# Fitting a nanobody to a RelE/ParE family toxin

How can a nanobody cover greasy side chains while satisfying the charges and backbone groups beside them? This site on a bacterial RelE/ParE family toxin, from a type II toxin-antitoxin system, presents all three across a strand and neighbouring helices. Every structure here is computed, as is every verdict on whether a substitution strengthens, weakens or maintains binding; nothing is measured.

Target sequence: MSYEAYLTETFQKSIKILKKKFRRVKDDLFSIIQVLEEDPTIGDPIPGWNKEIWKVRASSSDVKKGKRGGFRLIYFWKSEEFRVYLLAAYFKGDKTDITKRDIEKLLKKLNQELE

Starting nanobody: EVQLVESGGGLVQPGGSLRLSCAASGRTLSTKSMAWYRQAPGKGRELVAGIVAGLFTNYADSVKGRFTISRDNAKNTLYLQMNSLRPEDTAVYYCAAGRGNSFAILTGNSASIAYWGQGTLVTVSS

Predicted starting complex, target first:
């Protein structure tokens, strides 16, 4: 089964920010997005969102082996739908955990984009 | 609807260059995934290059390093710069647009294509 990843505006802004520090971020994220299109369940549901908001990890090729950190992708996906909405990406070392308020803002922006 | 019109095809010698253009009418391309496909005689359409949101690009292995996809949102135009052309690049080249900014267009999934152009012929011959 194949799914369709959709690059939301908030996700695009995330990439533009990450590019300033992580030269290979687009290549690193390209790989994990391909995997999400084959199987969105490779991530973990974020508790409290009815299994509709997910987080998946991606390694950064700009981070030396043995150093902490990597990218996190946040996405909205309902199990009955084939479209996967990419909401945000961030580097673990720059942000501890995504908050409920962060997710609410991302969903608000997504809803505005889809209207 | 969206109408896509390709131009810039023609006859060129091996090693030469061409620049294909795809002008859109009716809608802004900036919100859509775009790609170039080609169809050689006796073959199916294959992905040449794709671009999503101006952030992600992908190229067929056979054209990497020689072809460059780009987009001018102000002119609502997609480009394909083709350098170091080879006889095996001979094909009808099609501009394609997806529904929104879908990543799937980069992997050659033609089911993600919502609009096709009519094509422009590129012939690479001595």
């Amino acid at each position: 089964m194949s799914y369709e990843a959709y690059l939301t505006e908030t996700f695009q802004k995330s990439i533009k920010i990450l590019k300033k520090k992580f030269r290979r971020v687009k290549d690193d994220l390209f790989s994990i997005i391909q995997v999400l299109e084959e199987d969105p369940t490779i991530g973990d549901p974020i508790p409290g969102w009815n299994k509709e908001i997910w987080k998946v990890r991606a390694s950064s090729s700009d981070v030396k082996k043995g150093k902490r950190g990597g990218f996190r992708l946040i996405y909205f996906w309902k199990s009955e739908e084939f479209r996967v909405y990419l909401l945000a990406a961030y580097f673990k070392g720059d942000k501890t955990d995504i908050t409920k308020r962060d997710i609410e803002k991302l969903l608000k922006k997504l809803n505005q984009e889809l209207e | 609807e969206v109408q896509l019109v390709e131009s810039g095809g023609g006859l060129v010698q091996p090693g030469g260059s061409l620049r294909l253009s795809c002008a859109a009418s009716g809608r802004t391309l900036s919100t859509k995934s775009m790609a170039w496909y080609r169809q050689a005689p006796g073959k199916g359409r294959e992905l040449v290059a794709g671009i999503v949101a101006g952030l992600f690009t992908n190229y067929a292995d056979s054209v990497k390093g020689r072809f460059t996809i780009s987009r001018d949102n102000a002119k609502n135009t997609l480009y394909l710069q083709m350098n170091s052309l080879r006889p095996e690049d001979t094909a009808v080249y099609y501009c394609a647009a997806g529904r929104g900014n879908s990543f799937a267009i980069l992997t050659g999934n033609s089911a993600s294509i919502a609009y096709w152009g009519q094509g422009t012929l590129v012939t690479v011959s001595s």

Numbering is sequential along each chain and follows no antibody scheme.

## Mutant 1

What does G100R do in the nanobody's CDR3?

It is expected to enhance affinity and is carried forward. Glycine only grazes target Tyr6, whereas arginine also brushes target Glu9 and Glu113. Attraction to these acids may help, though such light contacts leave the cause uncertain.

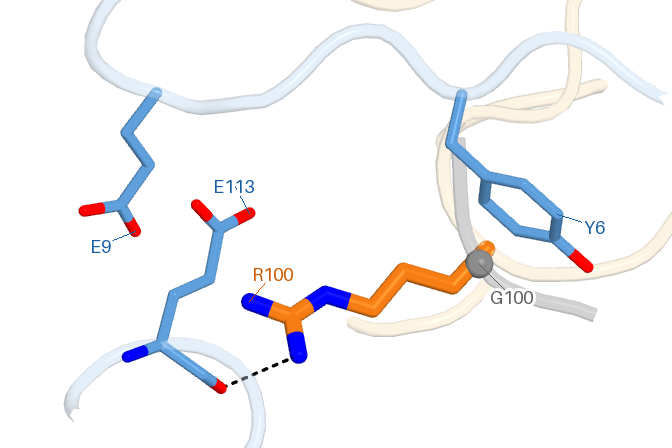
G100R beside target Tyr6, Glu9 and Glu113, with the old side chain gray, the new one orange and target residues blue. These views use one predicted model apiece and draw its polar contacts as dashes; the text counts only contacts that most of the models share.

## Mutant 2

How does T31I, in CDR1, compare with the best design so far?

Predicted affinity is about the same, so Thr31 stays. Neither side chain makes lasting contact with the target, which probably leaves isoleucine's extra hydrocarbon nothing to cover.

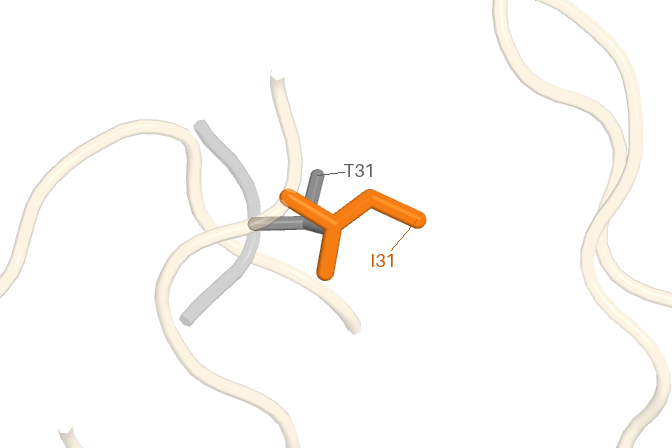
T31I, with no target residue near enough to show.

## Mutant 3

What follows from combining L29S in CDR1 with T107R in CDR3?

The pair is expected to enhance affinity, and both are kept. Binder position 29 has no steady target contact before or after. Thr107 rests against target Gln34, while Arg107 forms a salt bridge with target Glu37. That charge pairing is a plausible cause, but neither substitution is tested alone.

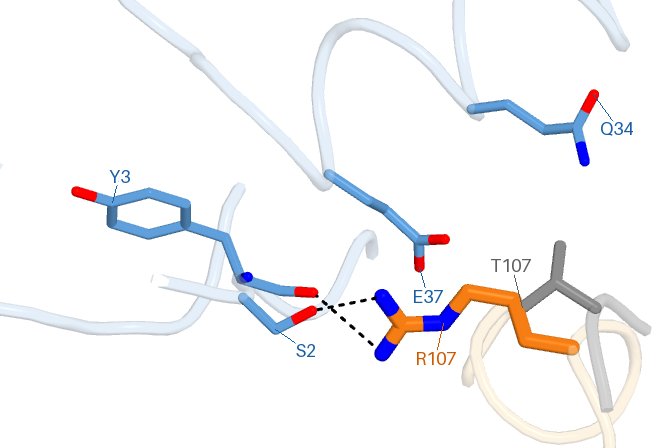
T107R with target Ser2, Tyr3, Gln34 and Glu37.

## Mutant 4

How does CDR3 respond to R99Y with F103V?

Together they are expected to reduce affinity sharply, and both are dropped. Tyr99 lies against target Tyr6 and Arg83, removing a like-charge approach to Arg83 but also arginine's salt bridge with target Glu4. Val103 still touches target Ala5 and Leu7 on the strand, but loses phenylalanine's reach to helix residues Phe30, Ile33, Gln34 and Glu37. Either loss could be responsible.

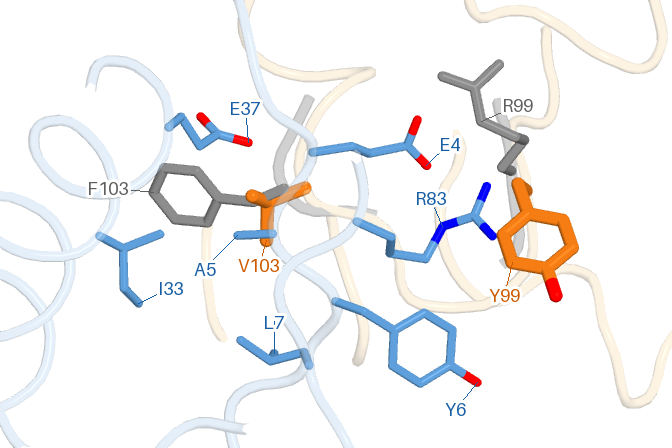
R99Y and F103V with target Glu4, Ala5, Tyr6, Leu7, Ile33, Glu37 and Arg83.

## Mutant 5

What happens when S29F accompanies R100G?

A large reduction in affinity is expected, so Ser29 and Arg100 remain. Glycine gives up the hydrogen bond that Arg100 now makes to target Tyr6, and neighbouring binder Asn101 loses its packing against target Tyr6 and Leu7. Position 29 still makes no steady target contact, although phenylalanine there might disturb the nanobody's own loops.

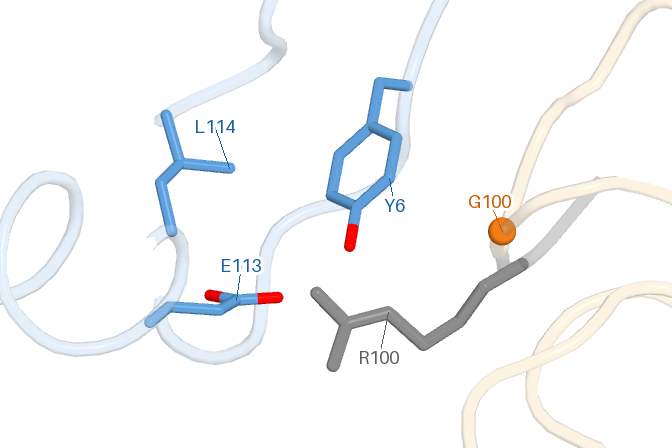
R100G with target Tyr6, Glu113 and Leu114.

## Mutant 6

What is the effect of N58L in CDR2?

This substitution is expected to reduce affinity greatly and is discarded. Both side chains lie against target Phe30, so the local contact does not explain the result. Binder Arg100 loses its hydrogen bond to target Tyr6, and binder Asn101 its packing against target Leu7, suggesting an indirect effect on CDR3.

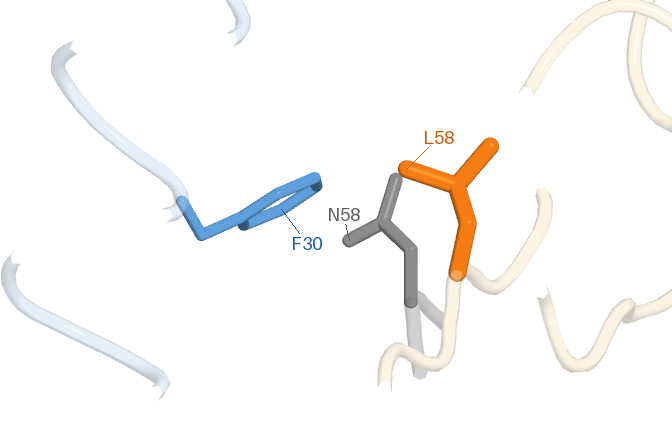
N58L beside target Phe30.

## Mutant 7

How do R99N and F103I fare together?

They are expected to reduce affinity markedly, and neither is retained. Asn99 has no steady target contact, forfeiting the salt bridge to target Glu4. Ile103 keeps the backbone hydrogen bond to target Ala5 but no longer packs against that residue or target Gln34. A branched chain may fit less well than a flat ring, though the two substitutions cannot be separated here.

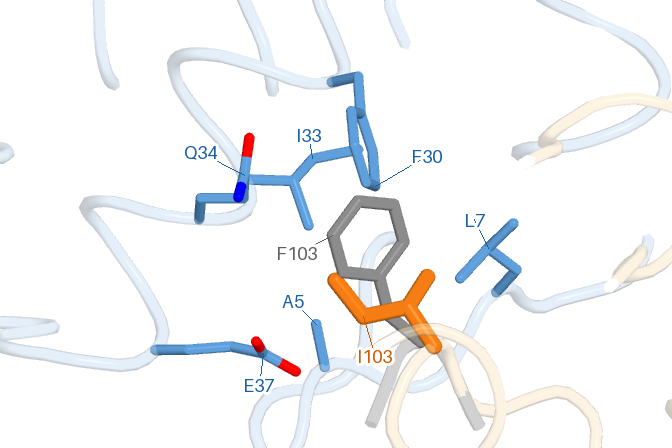
F103I with target Ala5, Leu7, Phe30, Ile33, Gln34 and Glu37.

## Mutant 8

What does F103W do on its own?

Tryptophan is expected to enhance affinity and joins the best design so far. It preserves phenylalanine's backbone hydrogen bond to target Ala5 and its packing against target Ala5, Leu7, Phe30, Ile33, Gln34 and Glu37. It also adds a hydrogen bond to Gln34. The indole, a broad ring system bearing an NH donor, appears to suit this hydrophobic patch with a polar rim.

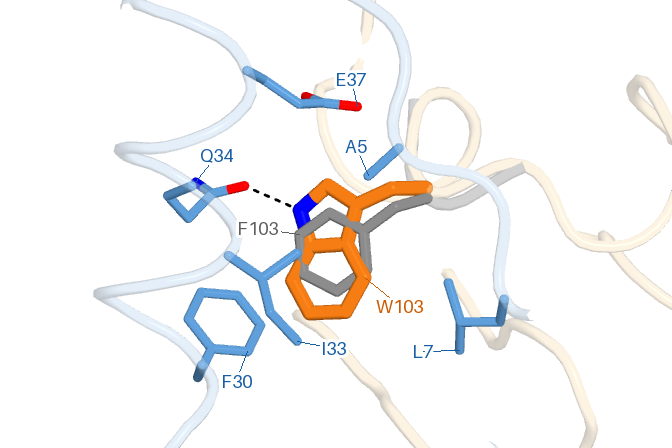
F103W with target Ala5, Leu7, Phe30, Ile33, Gln34 and Glu37.

## Mutant 9

What comes of pairing F56H in CDR2 with R99P in CDR3?

The combination is expected to reduce affinity severely and is set aside. No reliable binding arrangement emerges, so only the old contacts offer clues. Binder Phe56 sits against target Leu7, Phe11, Lys26 and Ile33, a largely greasy setting that may disfavor histidine. Proline removes the charge that pairs with target Glu4 and could also distort the loop.

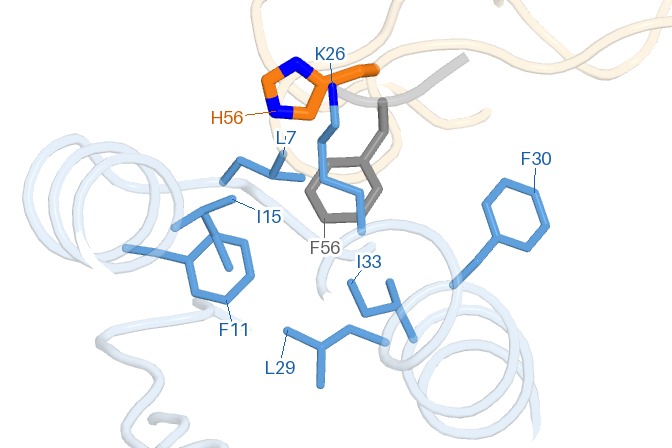
F56H, overlaid on the earlier design's pose, with target Leu7, Phe11, Ile15, Lys26, Leu29, Phe30 and Ile33.

## Mutant 10

Where do R99H and N101L leave the design?

Affinity is expected to fall steeply, so neither is adopted, and the mutant's placement is uncertain. Histidine, usually neutral, is a poor stand-in for arginine opposite target Glu4. Binder Asn101 pairs backbones with target Leu7 and hydrogen-bonds to target Gln12; leucine's nonpolar side chain may upset that arrangement.

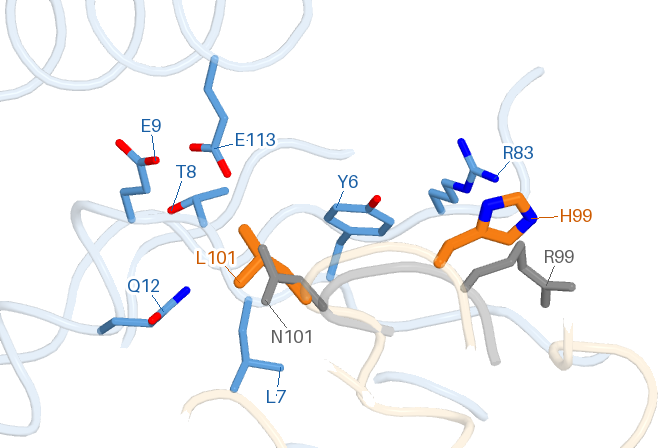
R99H and N101L with target Tyr6, Leu7, Thr8, Glu9, Gln12, Arg83 and Glu113.

## Mutant 11

How does exchanging aromatic rings through W103Y affect binding?

It is expected to reduce affinity strongly, and Trp103 stays. The modelled complex is too uncertain to assign new contacts. Since phenylalanine is accommodated here, tyrosine's hydroxyl may be the difficulty, perhaps lacking a partner where the ring sits between the target's strand and helix.

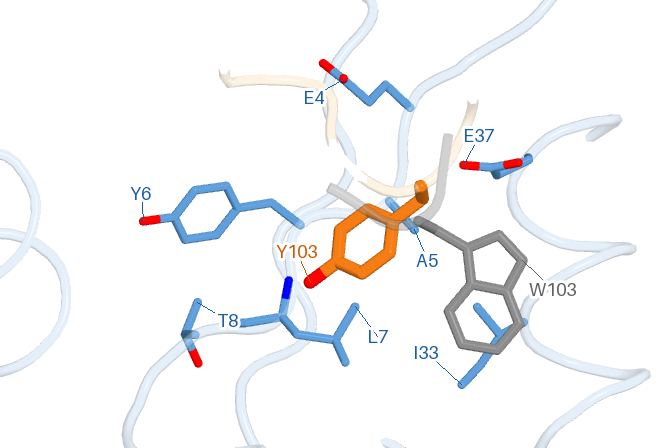
W103Y, overlaid on the earlier design's pose, with target Glu4, Ala5, Tyr6, Leu7, Thr8, Ile33 and Glu37.

## Mutant 12

What if V52E and S102D add acids to CDR2 and CDR3?

Predicted affinity drops greatly, no dependable pose is found, and both are rejected. Binder Val52 touches target Leu7, where burying a charge would probably be costly. Binder Ser102 hydrogen-bonds to target Glu4, which aspartate would likely repel. Either mismatch could account for the drop.

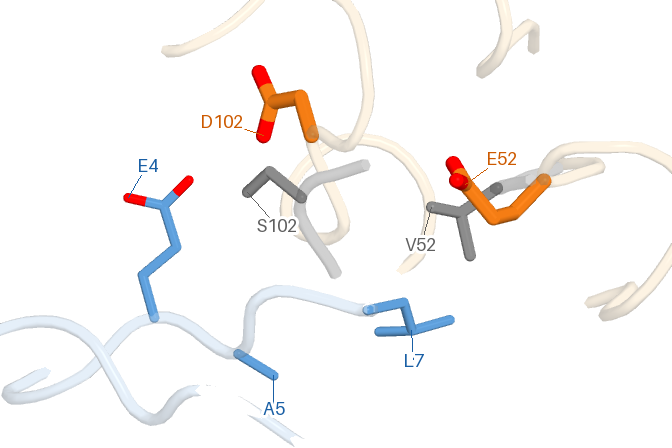
V52E and S102D with target Glu4, Ala5 and Leu7.

## Mutant 13

What does F56N alone change?

It is expected to reduce affinity sharply, so Phe56 remains. The mutant cannot be placed with confidence. A small amide presumably cannot replace the ring's cover over target Leu7, Phe11 and Ile33, a reading consistent with mutant 9.

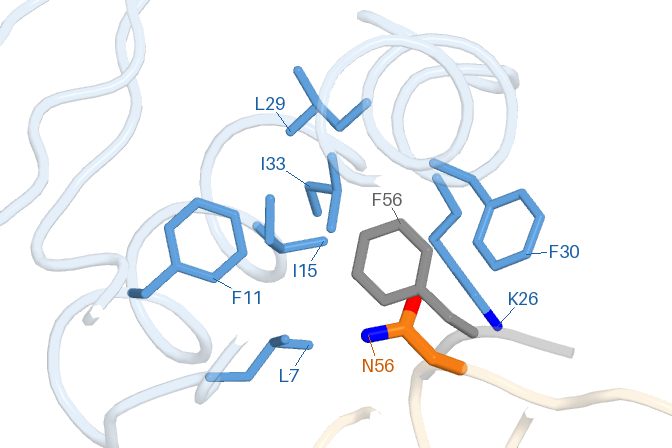
F56N with target Leu7, Phe11, Ile15, Lys26, Leu29, Phe30 and Ile33.

## Mutant 14

How does R100G behave alongside A111E in CDR3?

Affinity is expected to stay about level, and the best design so far is unchanged. Glycine loses arginine's hydrogen bond to target Tyr6 and salt bridge with target Glu113, while binder position 111 has no steady target contact either way. A new hydrogen bond from binder Lys32 to target Gln12 may compensate. Compared with mutants 1 and 5, this suggests that the value of Arg100 depends on the surrounding sequence.

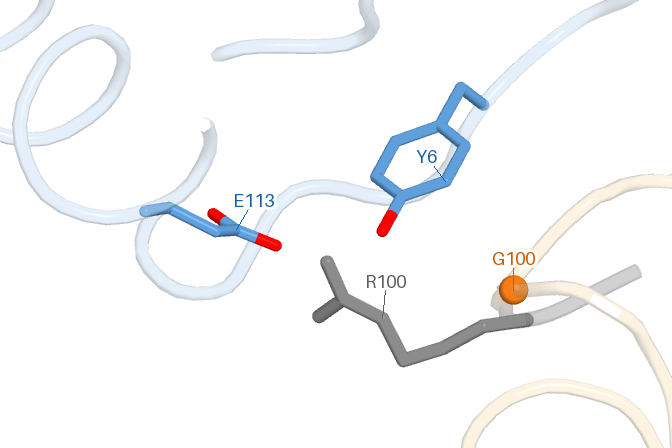
R100G with target Tyr6 and Glu113.

## Mutant 15

What results from W103H?

Histidine is expected to reduce affinity greatly and is not kept. It retains most of tryptophan's packing partners and hydrogen-bonds to target Glu37, but loses contact with target Gln34. A hydrogen bond apparently cannot make up for a smaller, more polar ring.

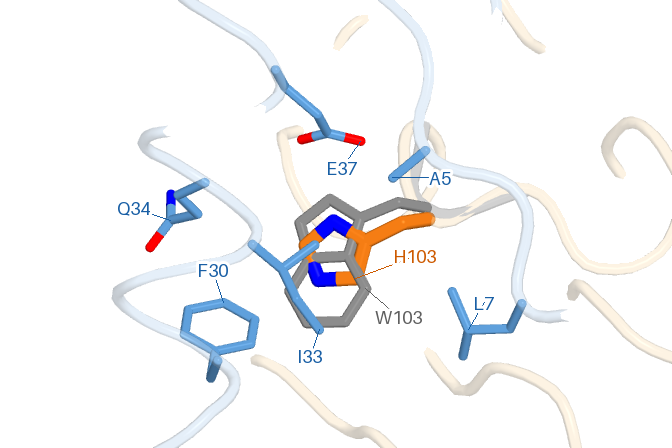
W103H with target Ala5, Leu7, Phe30, Ile33, Gln34 and Glu37.

## Mutant 16

How does W103I compare?

A large loss of affinity is expected, so tryptophan is retained. Isoleucine touches target Ala5, Phe30, Ile33 and Glu37, but loses Leu7, Gln34 and the backbone hydrogen bond to Ala5. Hydrophobicity alone seems insufficient without the ring's breadth.

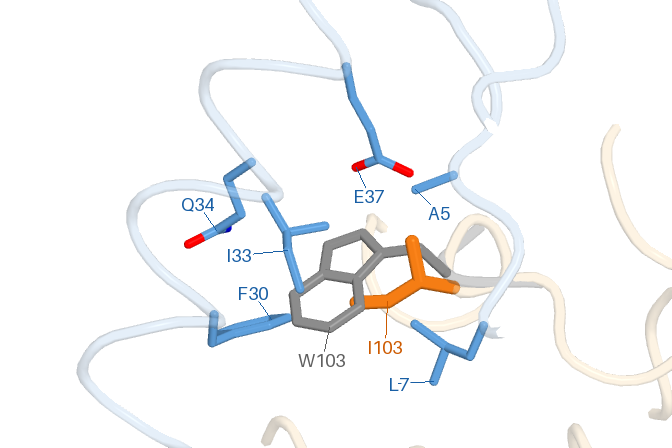
W103I with target Ala5, Leu7, Phe30, Ile33, Gln34 and Glu37.

## What this target wants

The best design overall is mutant 8, carrying L29S, G100R, F103W and T107R. Its interface is confidently modelled, and its predicted affinity is far above that of the starting nanobody.

Final sequence: EVQLVESGGGLVQPGGSLRLSCAASGRTSSTKSMAWYRQAPGKGRELVAGIVAGLFTNYADSVKGRFTISRDNAKNTLYLQMNSLRPEDTAVYYCAAGRRNSWAILRGNSASIAYWGQGTLVTVSS

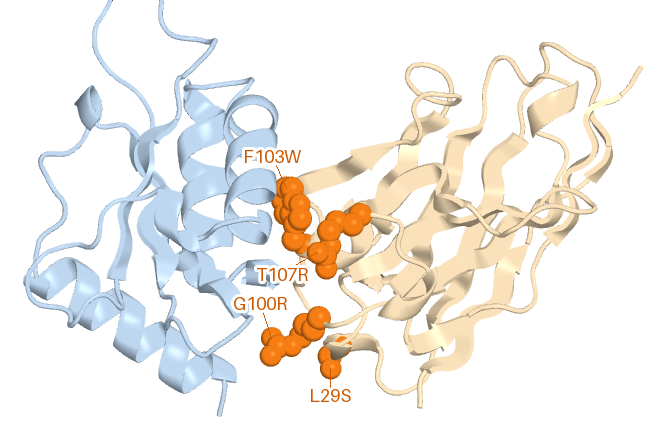
The whole final complex, with the target pale blue, the binder pale orange and side chains that differ from the start as orange spheres.

The predictions favor two aromatic anchors on the binder: Phe56 against target Leu7, Phe11 and Ile33, and Trp103 spanning strand and helix while hydrogen-bonding to target Gln34. The backbones of binder residues 101 and 103 pair with the target strand, and binder Leu55, never varied, covers target Ile15.

Around this core, they favor binder arginines at 99, 100 and 107, facing target Glu4, Glu113 and Glu37 respectively. This evidence is softer, because positions 99 and 107 never change alone and the benefit of Arg100 varies with context.

They argue against tyrosine or smaller side chains at binder position 103, small polar residues at 56, and leucine at 58. Acids at 52 and 102, tested only together, also look best avoided.